Engineer: The target is a low molecular weight phosphotyrosine protein phosphatase from Nymphalidae.

Target sequence: MADTTRKALFVCLGNSCRSPIAEGVFQKTVNKMAQGHLWEIDSAGIADWNVGYPPTNRAKNTMKRHDVPYNNVGRHITQEDFNNFDFIFGMDESNMKDLREMAPDGCKAKIFLLGEFDPEGEIIIRDPYFDNHDRGFEKCYQQVVRCSKGFLEWLEQRSDM

Starting minibinder: RRPIRLSPERRREVAALVRRLAEEYGGEYAEEILRFLARNDSPSFLAYMLREYARISPEAAELLREIEQ

Computed backbone of the complex, before any changes:
């Protein structure tokens, strides 16, 4: 098929917790498949609360524990993203509602709830920001690992994408 | 959710409450939450924080109700 770079954008509310983990994990997953050069991967926030700042310490520590490299900073999602990216992923239903409302008619991006690709059926990746512990961040990591693999398997079976 | 507009007075009131609740409920991660609050006091962020704390704090729930009435 065509040798074109695919572009994936991971989106949560603040771009400080869930979407940085999803971005880093997806990048590591495609790199381990020797397909890193075929992907451009980014993350963004529905809100502008973390623009220019790294992820929270718990998100960074979770990625570090799992040897997931990450050096990006938060940014706000833009209208241009919907025509620049092939795939845009929300973490929960609130993200999906906002993404669908923002999406221009006829935009390029396919918008998915990331958890739909979880073979264990855990379709919502909950916002762990307000937890007083780090277990929710670990759960987010595990969900994103499964969803990354599930999405890539789904995509492979759809040879025309 | 409909955007919440906060007068400067309400903004200060909500900010003070969410800071105190972050200290009370944040456990070992209270400082992380407080650092986000120190650099972001926009009405949208404060409203988000208030709604989240309203799930576990009667005081936050009451203030939210007053603002949304």
């Amino acid at each position: 098929m065509a040798d074109t770079t695919r572009k994936a954008l991971f989106v949560c509310l603040g771009n400080s917790c869930r979407s940085p983990i999803a971005e880093g994990v997806f990048q590591k997953t495609v790199n381990k498949m020797a397909q890193g050069h075929l992907w451009e991967i980014d993350s963004a926030g529905i809100a502008d609360w973390n623009v220019g700042y790294p992820p929270t310490n718990r998100a960074k520590n979770t990625m570090k524990r799992h040897d997931v490299p990450y050096n990006n900073v938060g940014r706000h999602i833009t209208q241009e993203d919907f025509n620049n990216f092939d795939f845009i992923f929300g973490m929960d239903e609130s993200n999906m509602k906002d993404l669908r409302e923002m999406a221009p008619d006829g935009c390029k991006a396919k918008i998915f709830l990331l958890g739909e690709f979880d073979p264990e059926g855990e379709i919502i990746i909950r916002d762990p920001y307000f937890d007083n512990h780090d277990r929710g961040f670990e759960k987010c990591y595990q969900q994103v690992v499964r969803c990354s693999k599930g999405f890539l398997e789904w995509l492979e079976q759809r040879s025309d994408m | 959710r409909r955007p919440i507009r906060l007068s400067p007075e309400r903004r200060r009131e909500v900010a003070a409450l969410v800071r105190r609740l972050a200290e009370e409920y944040g456990g070992e991660y209270a400082e992380e939450i407080l650092r986000f609050l120190a650099r972001n006091d926009s009405p949208s962020f404060l409203a988000y924080m208030l709604r989240e704390y309203a799930r576990i704090s009667p005081e936050a729930a009451e203030l939210l109700r007053e603002i949304e009435q």

Analyst: All structures and changes in binding here are computed predictions, not measurements.

Engineer: The first candidate is S44D. The binder's Ser44, in helix 3, hydrogen bonds to the target's Trp49. What does aspartate do?

Analyst: Predicted binding is essentially unchanged, so the starting design stays. Asp44 only grazes Trp49, while the binder's Arg1 picks up the target's Leu13. That hydrogen bond seems dispensable, unless the new contact compensates.

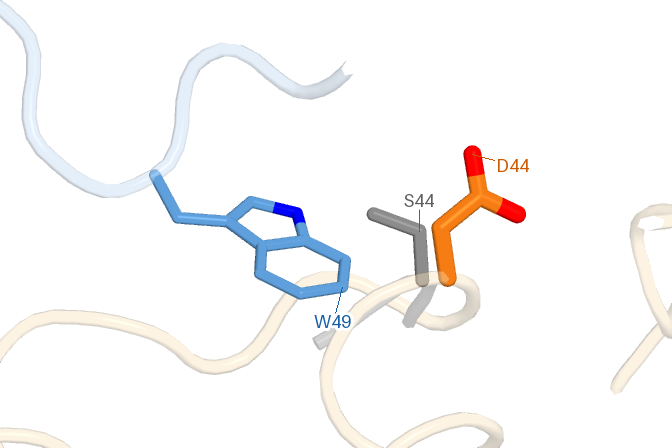
S44D beside the target's Trp49, with the old side chain gray, the new one orange and target residues blue. Only one of the repeated predictions is pictured each time, with dashes for its possible hydrogen bonds; only those that persist from model to model count as bonds in the text.

Engineer: What about S44K/Y53E? Besides Ser44, it replaces the binder's Tyr53, which rests against the target's Phe130.

Analyst: This is a poorer predicted binder, with no reliable placement on the target. Both replacements put charges beside aromatic rings, and glutamate may be a weak substitute for ring contact, but I can't separate their effects.

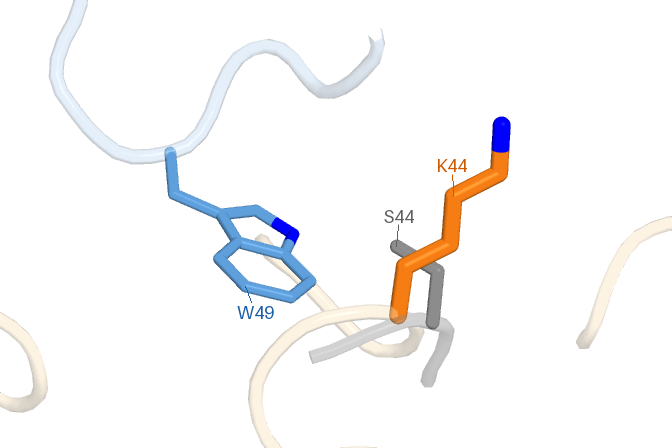
S44K with the target's Trp49.

Engineer: Next is E32Q/Y48V. The binder's Glu32, in helix 2, touches the target's Thr56, hydrogen bonds to the backbone of Asn57 and Arg58, and forms a salt bridge with Arg58. In helix 3, Tyr48 lies against the target's Leu13, Trp49 and Phe130 and hydrogen bonds to Asp127.

Analyst: Predicted affinity is lower, and the binding position is uncertain. Glutamine removes the charge, while valine lacks tyrosine's reach and hydroxyl. Either loss could be responsible.

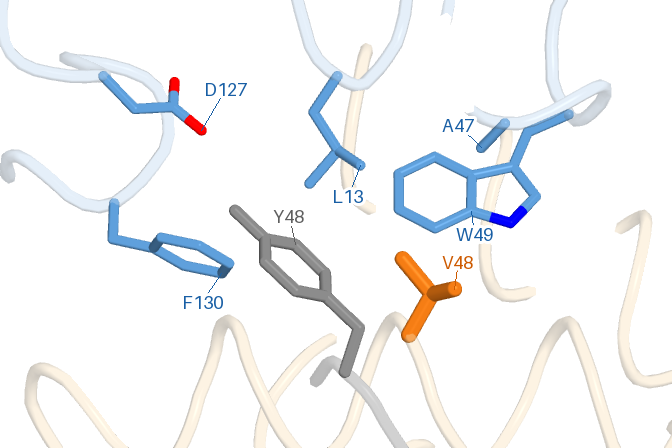
Y48V among the target's Leu13, Trp49, Asp127 and Phe130.

Engineer: Y29W/R39M changes helix 2. The binder's Tyr29 meets the target's Arg58, Asn132 and His133. Arg39 hydrogen bonds to the target's Asn50 and Trp49 backbone, and leans on its Tyr53.

Analyst: It comes out behind in the prediction, without a trustworthy bound structure. Tryptophan may be too bulky, and methionine cannot reproduce arginine's hydrogen bonds, though the pair leaves the cause open.

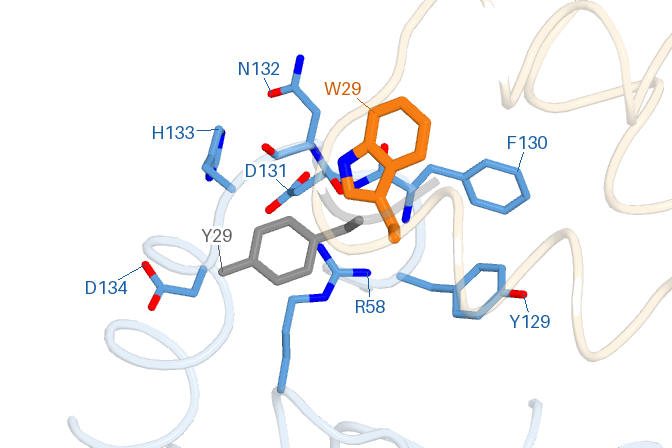
Y29W laid onto the earlier design's pose, near the target's Arg58, Asn132 and His133.

Engineer: And E32A alone, replacing the binder's glutamate that meets the target's Thr56, Asn57 and Arg58?

Analyst: Predicted binding is reduced, and no dependable arrangement emerges. This isolates Glu32 as important in the starting design, probably because a methyl group offers neither its reach nor its polar interactions.

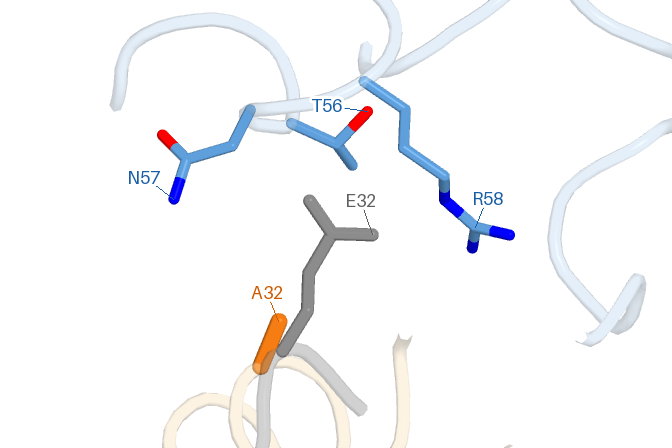
E32A laid onto the earlier design's pose, with the target's Thr56, Asn57 and Arg58.

Engineer: R39S/S44A replaces the binder's hydrogen-bonding partners for the target's Trp49 and Asn50. How does it fare?

Analyst: It is less likely to bind, by the model, and its placement is unresolved. Serine probably cannot span arginine's distance, and alanine has no hydroxyl. Since S44D was tolerated, I suspect the loss of Arg39, but that is an inference.

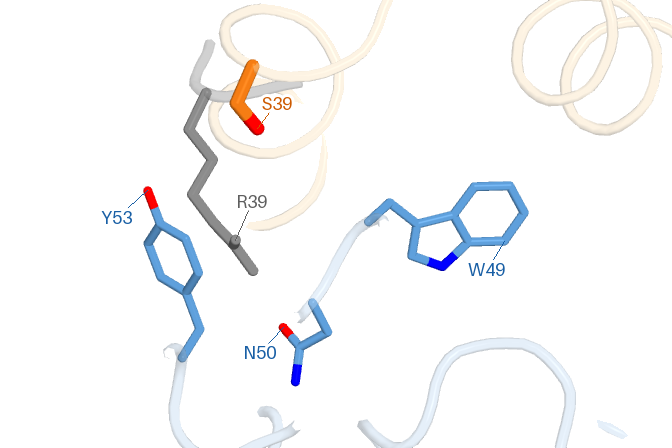
R39S near the target's Trp49, Asn50 and Tyr53.

Engineer: Now Y29A, removing the binder's ring from beside the target's Arg58, Asn132 and His133.

Analyst: Predicted affinity is higher, making this the best design so far. Ala29 only brushes the target's Arg58, Tyr129 and Asp131. However, the binder's Glu28 gains a backbone-to-backbone hydrogen bond with Asn132 and contact with His133, and Glu32 settles against Arg58, although Asn40 lets go of Trp49. The tyrosine may have kept its neighbors from fitting closely.

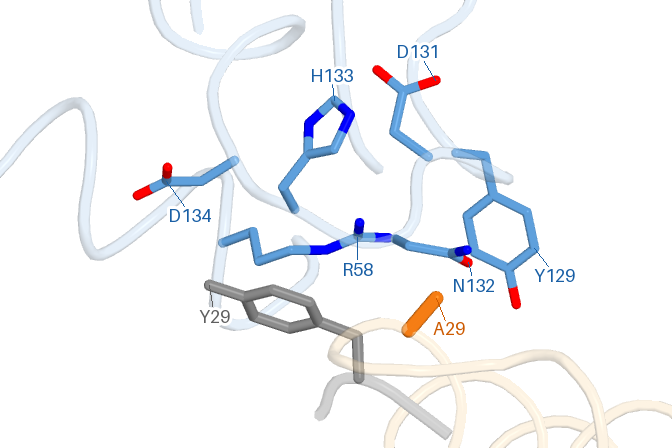
Y29A with the target's Arg58, Tyr129, Asp131, Asn132 and His133.

Engineer: On top of Y29A comes M49L/E52N. Both old residues are in the binder's helix 3, touching the target's Phe130.

Analyst: Predicted binding is improved, and both replacements carry forward. Leu49 and Asn52 still meet Phe130, now joined by the binder's Ala29, while Tyr48 adds the target's Tyr129. The binder's Glu28 trades Asn132 and His133 for Arg58, and Glu32 loses its hydrogen bond to Asn57. A less flexible hydrophobic side chain and an uncharged neighbor may suit the ring, but neither earns the credit alone.

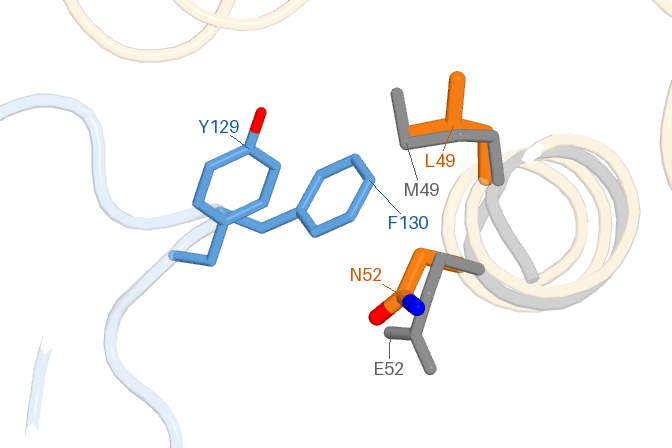
M49L/E52N beside the target's Tyr129 and Phe130.

Engineer: What happens with A29E, now that the binder's Ala29 touches the target's Phe130?

Analyst: The candidate comes out behind in the prediction. Glu29 loses Phe130 and merely skims the target's Arg58, Tyr129 and Asp131. The binder's Arg39 swaps hydrogen-bonding partners, and Ser44 loses its bond to Trp49. Together with the tyrosine result, this suggests position 29 suits something small.

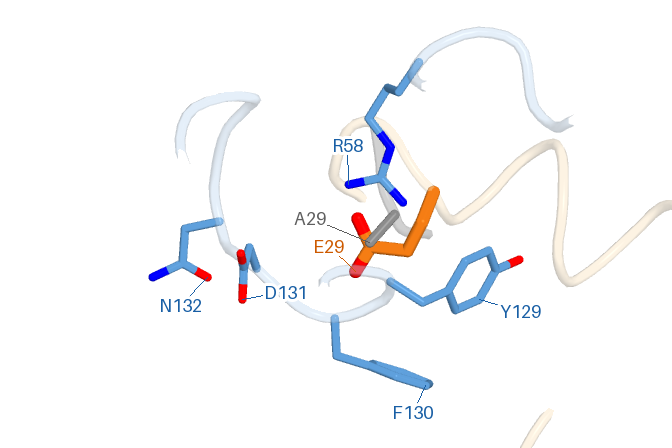
A29E near the target's Arg58, Tyr129, Phe130 and Asp131.

Engineer: Next is F36A in the binder's helix 2, where the phenylalanine currently lies against the target's Asn50.

Analyst: This is a better predicted binder and becomes the best design so far, carrying Y29A/F36A/M49L/E52N. Ala36 has just a faint contact with the target's Tyr129. The binder's Glu28 returns from Arg58 to Asn132 and His133, and its Tyr53 leaves Phe130. A large hydrophobic ring may fit poorly beside polar Asn50, though the contacts don't clearly explain the gain.

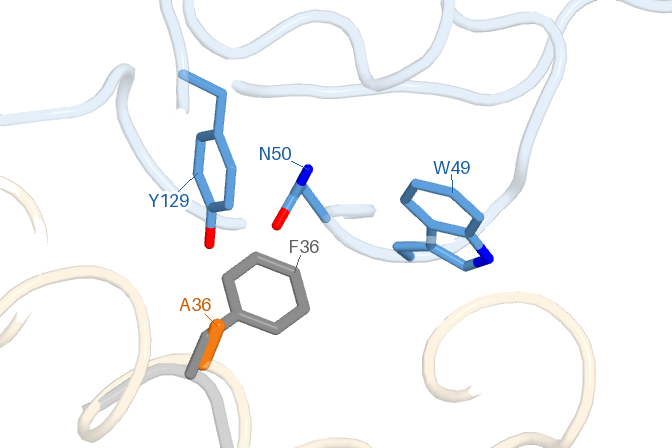
F36A with the target's Trp49, Asn50 and Tyr129.

Engineer: I33V shortens the binder's helix 2 isoleucine, which touches the target's Tyr129 and Phe130. Does it matter?

Analyst: Predicted affinity is about the same, so Ile33 stays. Val33 keeps Phe130 but loses Tyr129. The binder's Arg39 gains a hydrogen bond to the Trp49 backbone, while Glu28 loses His133. Either branched hydrophobic side chain appears adequate.

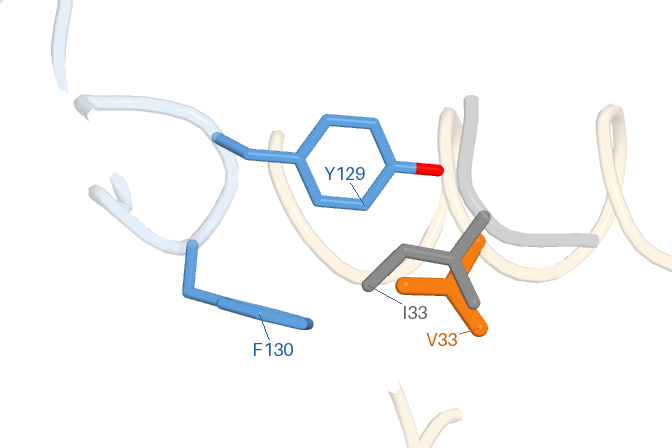
I33V beside the target's Tyr129 and Phe130.

Engineer: How about F45L/L49A? In the binder's helix 3, Phe45 rests on the target's Trp49, and Leu49 on its Phe130.

Analyst: Predicted binding is sharply reduced. Leu45 still reaches Trp49, but Ala49 hardly meets Phe130. The binder's Glu28 leaves Asn132 and His133 for a salt bridge with Arg58. Thinner hydrophobic cover over both rings is a plausible cause, though I can't apportion it.

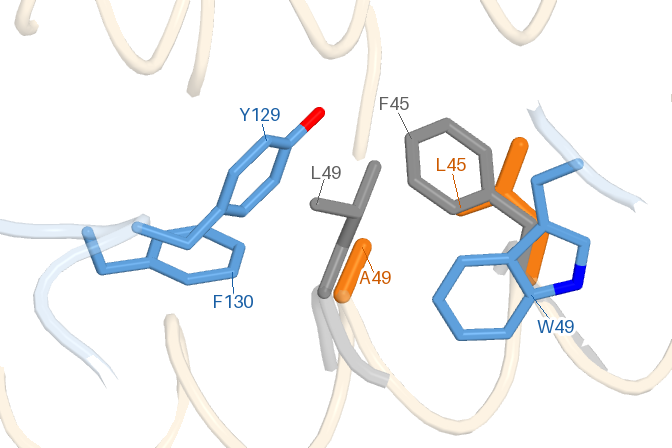
F45L/L49A with the target's Trp49, Tyr129 and Phe130.

Engineer: Then E32Y. At this stage the binder's Glu32 sits against the target's Thr56 and Tyr129.

Analyst: It is far less likely to bind, by the model, which cannot place it with confidence. A rigid ring may crowd this site. Since alanine also did worse earlier, glutamate's length, flexibility and polar tip may all matter, even without its original salt bridge.

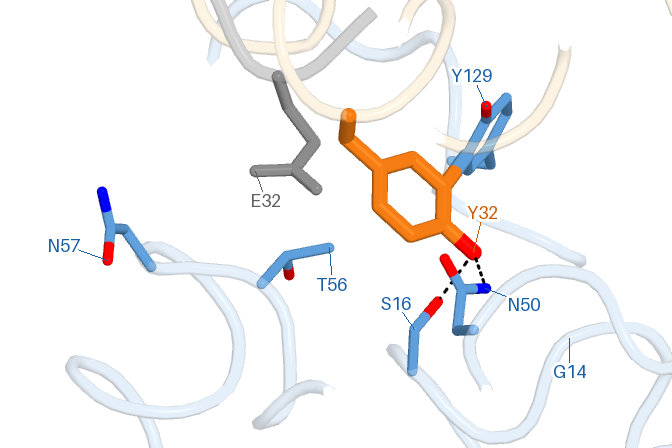
E32Y near the target's Thr56, Asn57 and Tyr129.

Engineer: F45Y adds a hydroxyl to the binder's ring that contacts the target's Trp49. What follows?

Analyst: Predicted affinity is much lower. Tyr45 still touches Trp49, but the binder shifts. Its Ala29 loses Phe130, Glu28 exchanges Asn132 and His133 for a hydrogen bond to the Asn57 backbone, and Tyr25 meets Asn132. Perhaps the hydroxyl cannot be accommodated without disturbing the wider fit.

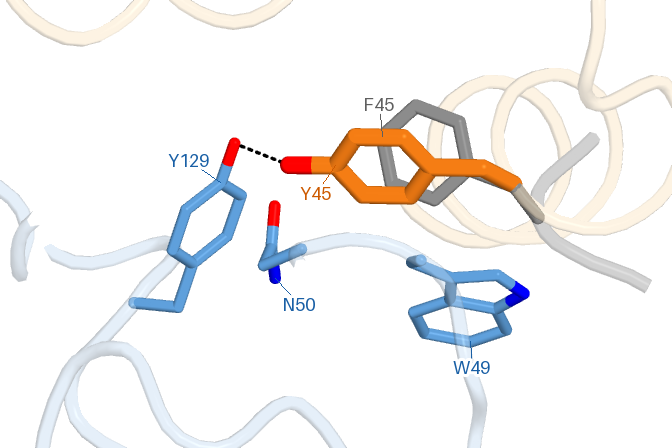
F45Y with the target's Trp49, Asn50 and Tyr129.

Engineer: S42R is in a binder loop, where the serine makes only slight contact with the target's Trp49.

Analyst: That comes out far behind in the prediction. Arg42 does lie against Trp49, but the binder's Ser44 no longer nestles there, and Glu28 loses the target's Asn132 and His133. The long side chain may disturb the loop or the binder's seating, so an added contact need not help.

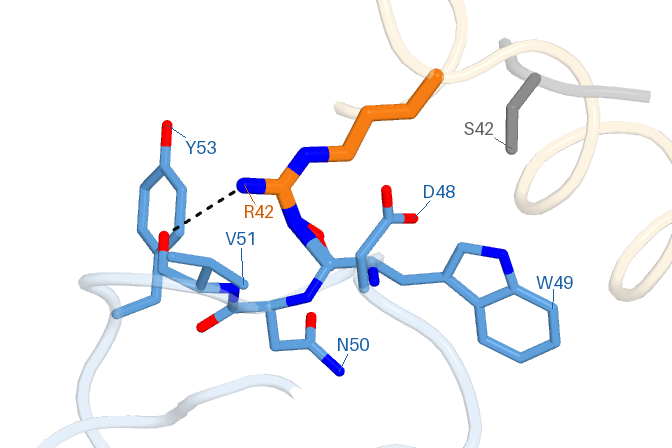
S42R near the target's Asp48, Trp49 and Asn50.

Engineer: What of E28S/L49Q? The binder's loop residue Glu28 touches the target's Asn132 and His133, and Leu49 touches Phe130.

Analyst: It is a much poorer predicted binder. Ser28 makes no lasting target contact, and although Gln49 still meets Phe130, the binder's Ala29 no longer does. Serine may be too short, or glutamine too polar for the ring. Both remain possible.

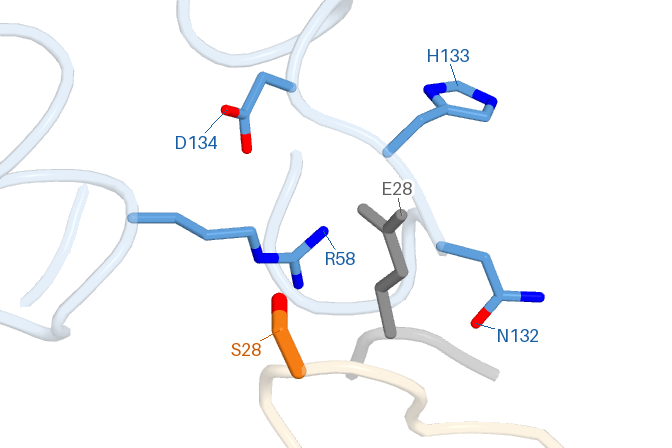
E28S near the target's Arg58, Asn132 and His133.

Engineer: And R39E/F45L? The binder's Arg39 hydrogen bonds to the target's Asn50 and leans on its Tyr53, while Phe45 contacts Trp49.

Analyst: Predicted binding is greatly reduced. Glu39 loses the hydrogen bond and scarcely reaches the target's Tyr53, while Leu45 keeps Trp49. The shorter, oppositely charged glutamate could be responsible. However, F45L appeared in another large decline and is never tested alone, so it could contribute too.

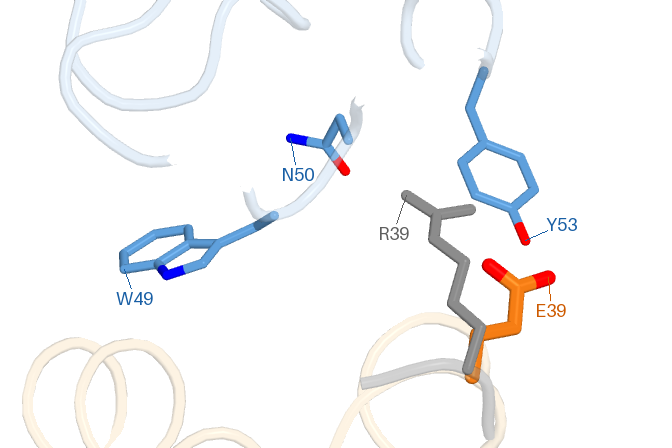
R39E with the target's Trp49, Asn50 and Tyr53.

Engineer: Which design is best overall?

Analyst: The one with Y29A/F36A/M49L/E52N. Its predicted binding is far better than the starting design's, and its interface is modelled with confidence.

Final sequence: RRPIRLSPERRREVAALVRRLAEEYGGEAAEEILRALARNDSPSFLAYLLRNYARISPEAAELLREIEQ

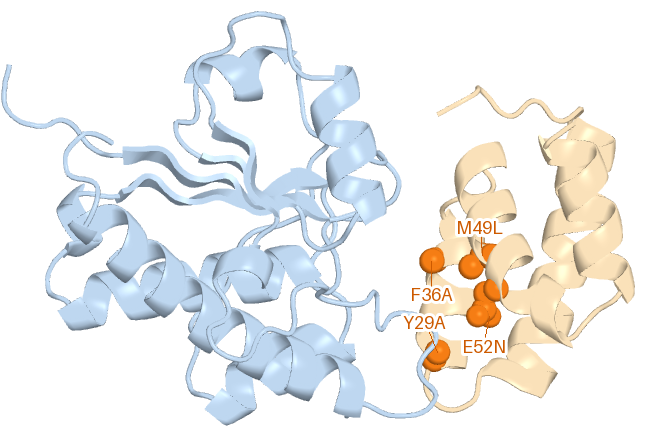
The whole final complex, with the target pale blue, the binder pale orange and side chains that differ from the start as orange spheres.

Engineer: So what does this target want from a binder?

Analyst: The predictions favor close, largely hydrophobic cover for the target's Trp49, Tyr129 and Phe130. The binder's Tyr48 touches those rings and Leu13, and hydrogen bonds to Asp127. Phenylalanine suits position 45 against Trp49, and isoleucine or valine suits 33. Leu49 and Asn52 are favored as a pair beside Phe130. Small alanines are preferred at binder positions 29 and 36, apparently leaving room for a better fit.

Around that center, the predictions favor the binder's Glu32 by the target's Thr56 and Tyr129. They also support keeping Arg39 by Asn50 and Tyr53, and Glu28 by Asn132 and His133, although the evidence for these, as for Tyr48, comes from paired replacements. Binder position 44 accepts serine or aspartate.

They argue against tyrosine or glutamate at binder position 29, alanine or tyrosine at 32, phenylalanine at 36, arginine at 42 and tyrosine at 45. Shrinking position 49 or making it polar also looks risky, though those replacements never appear alone.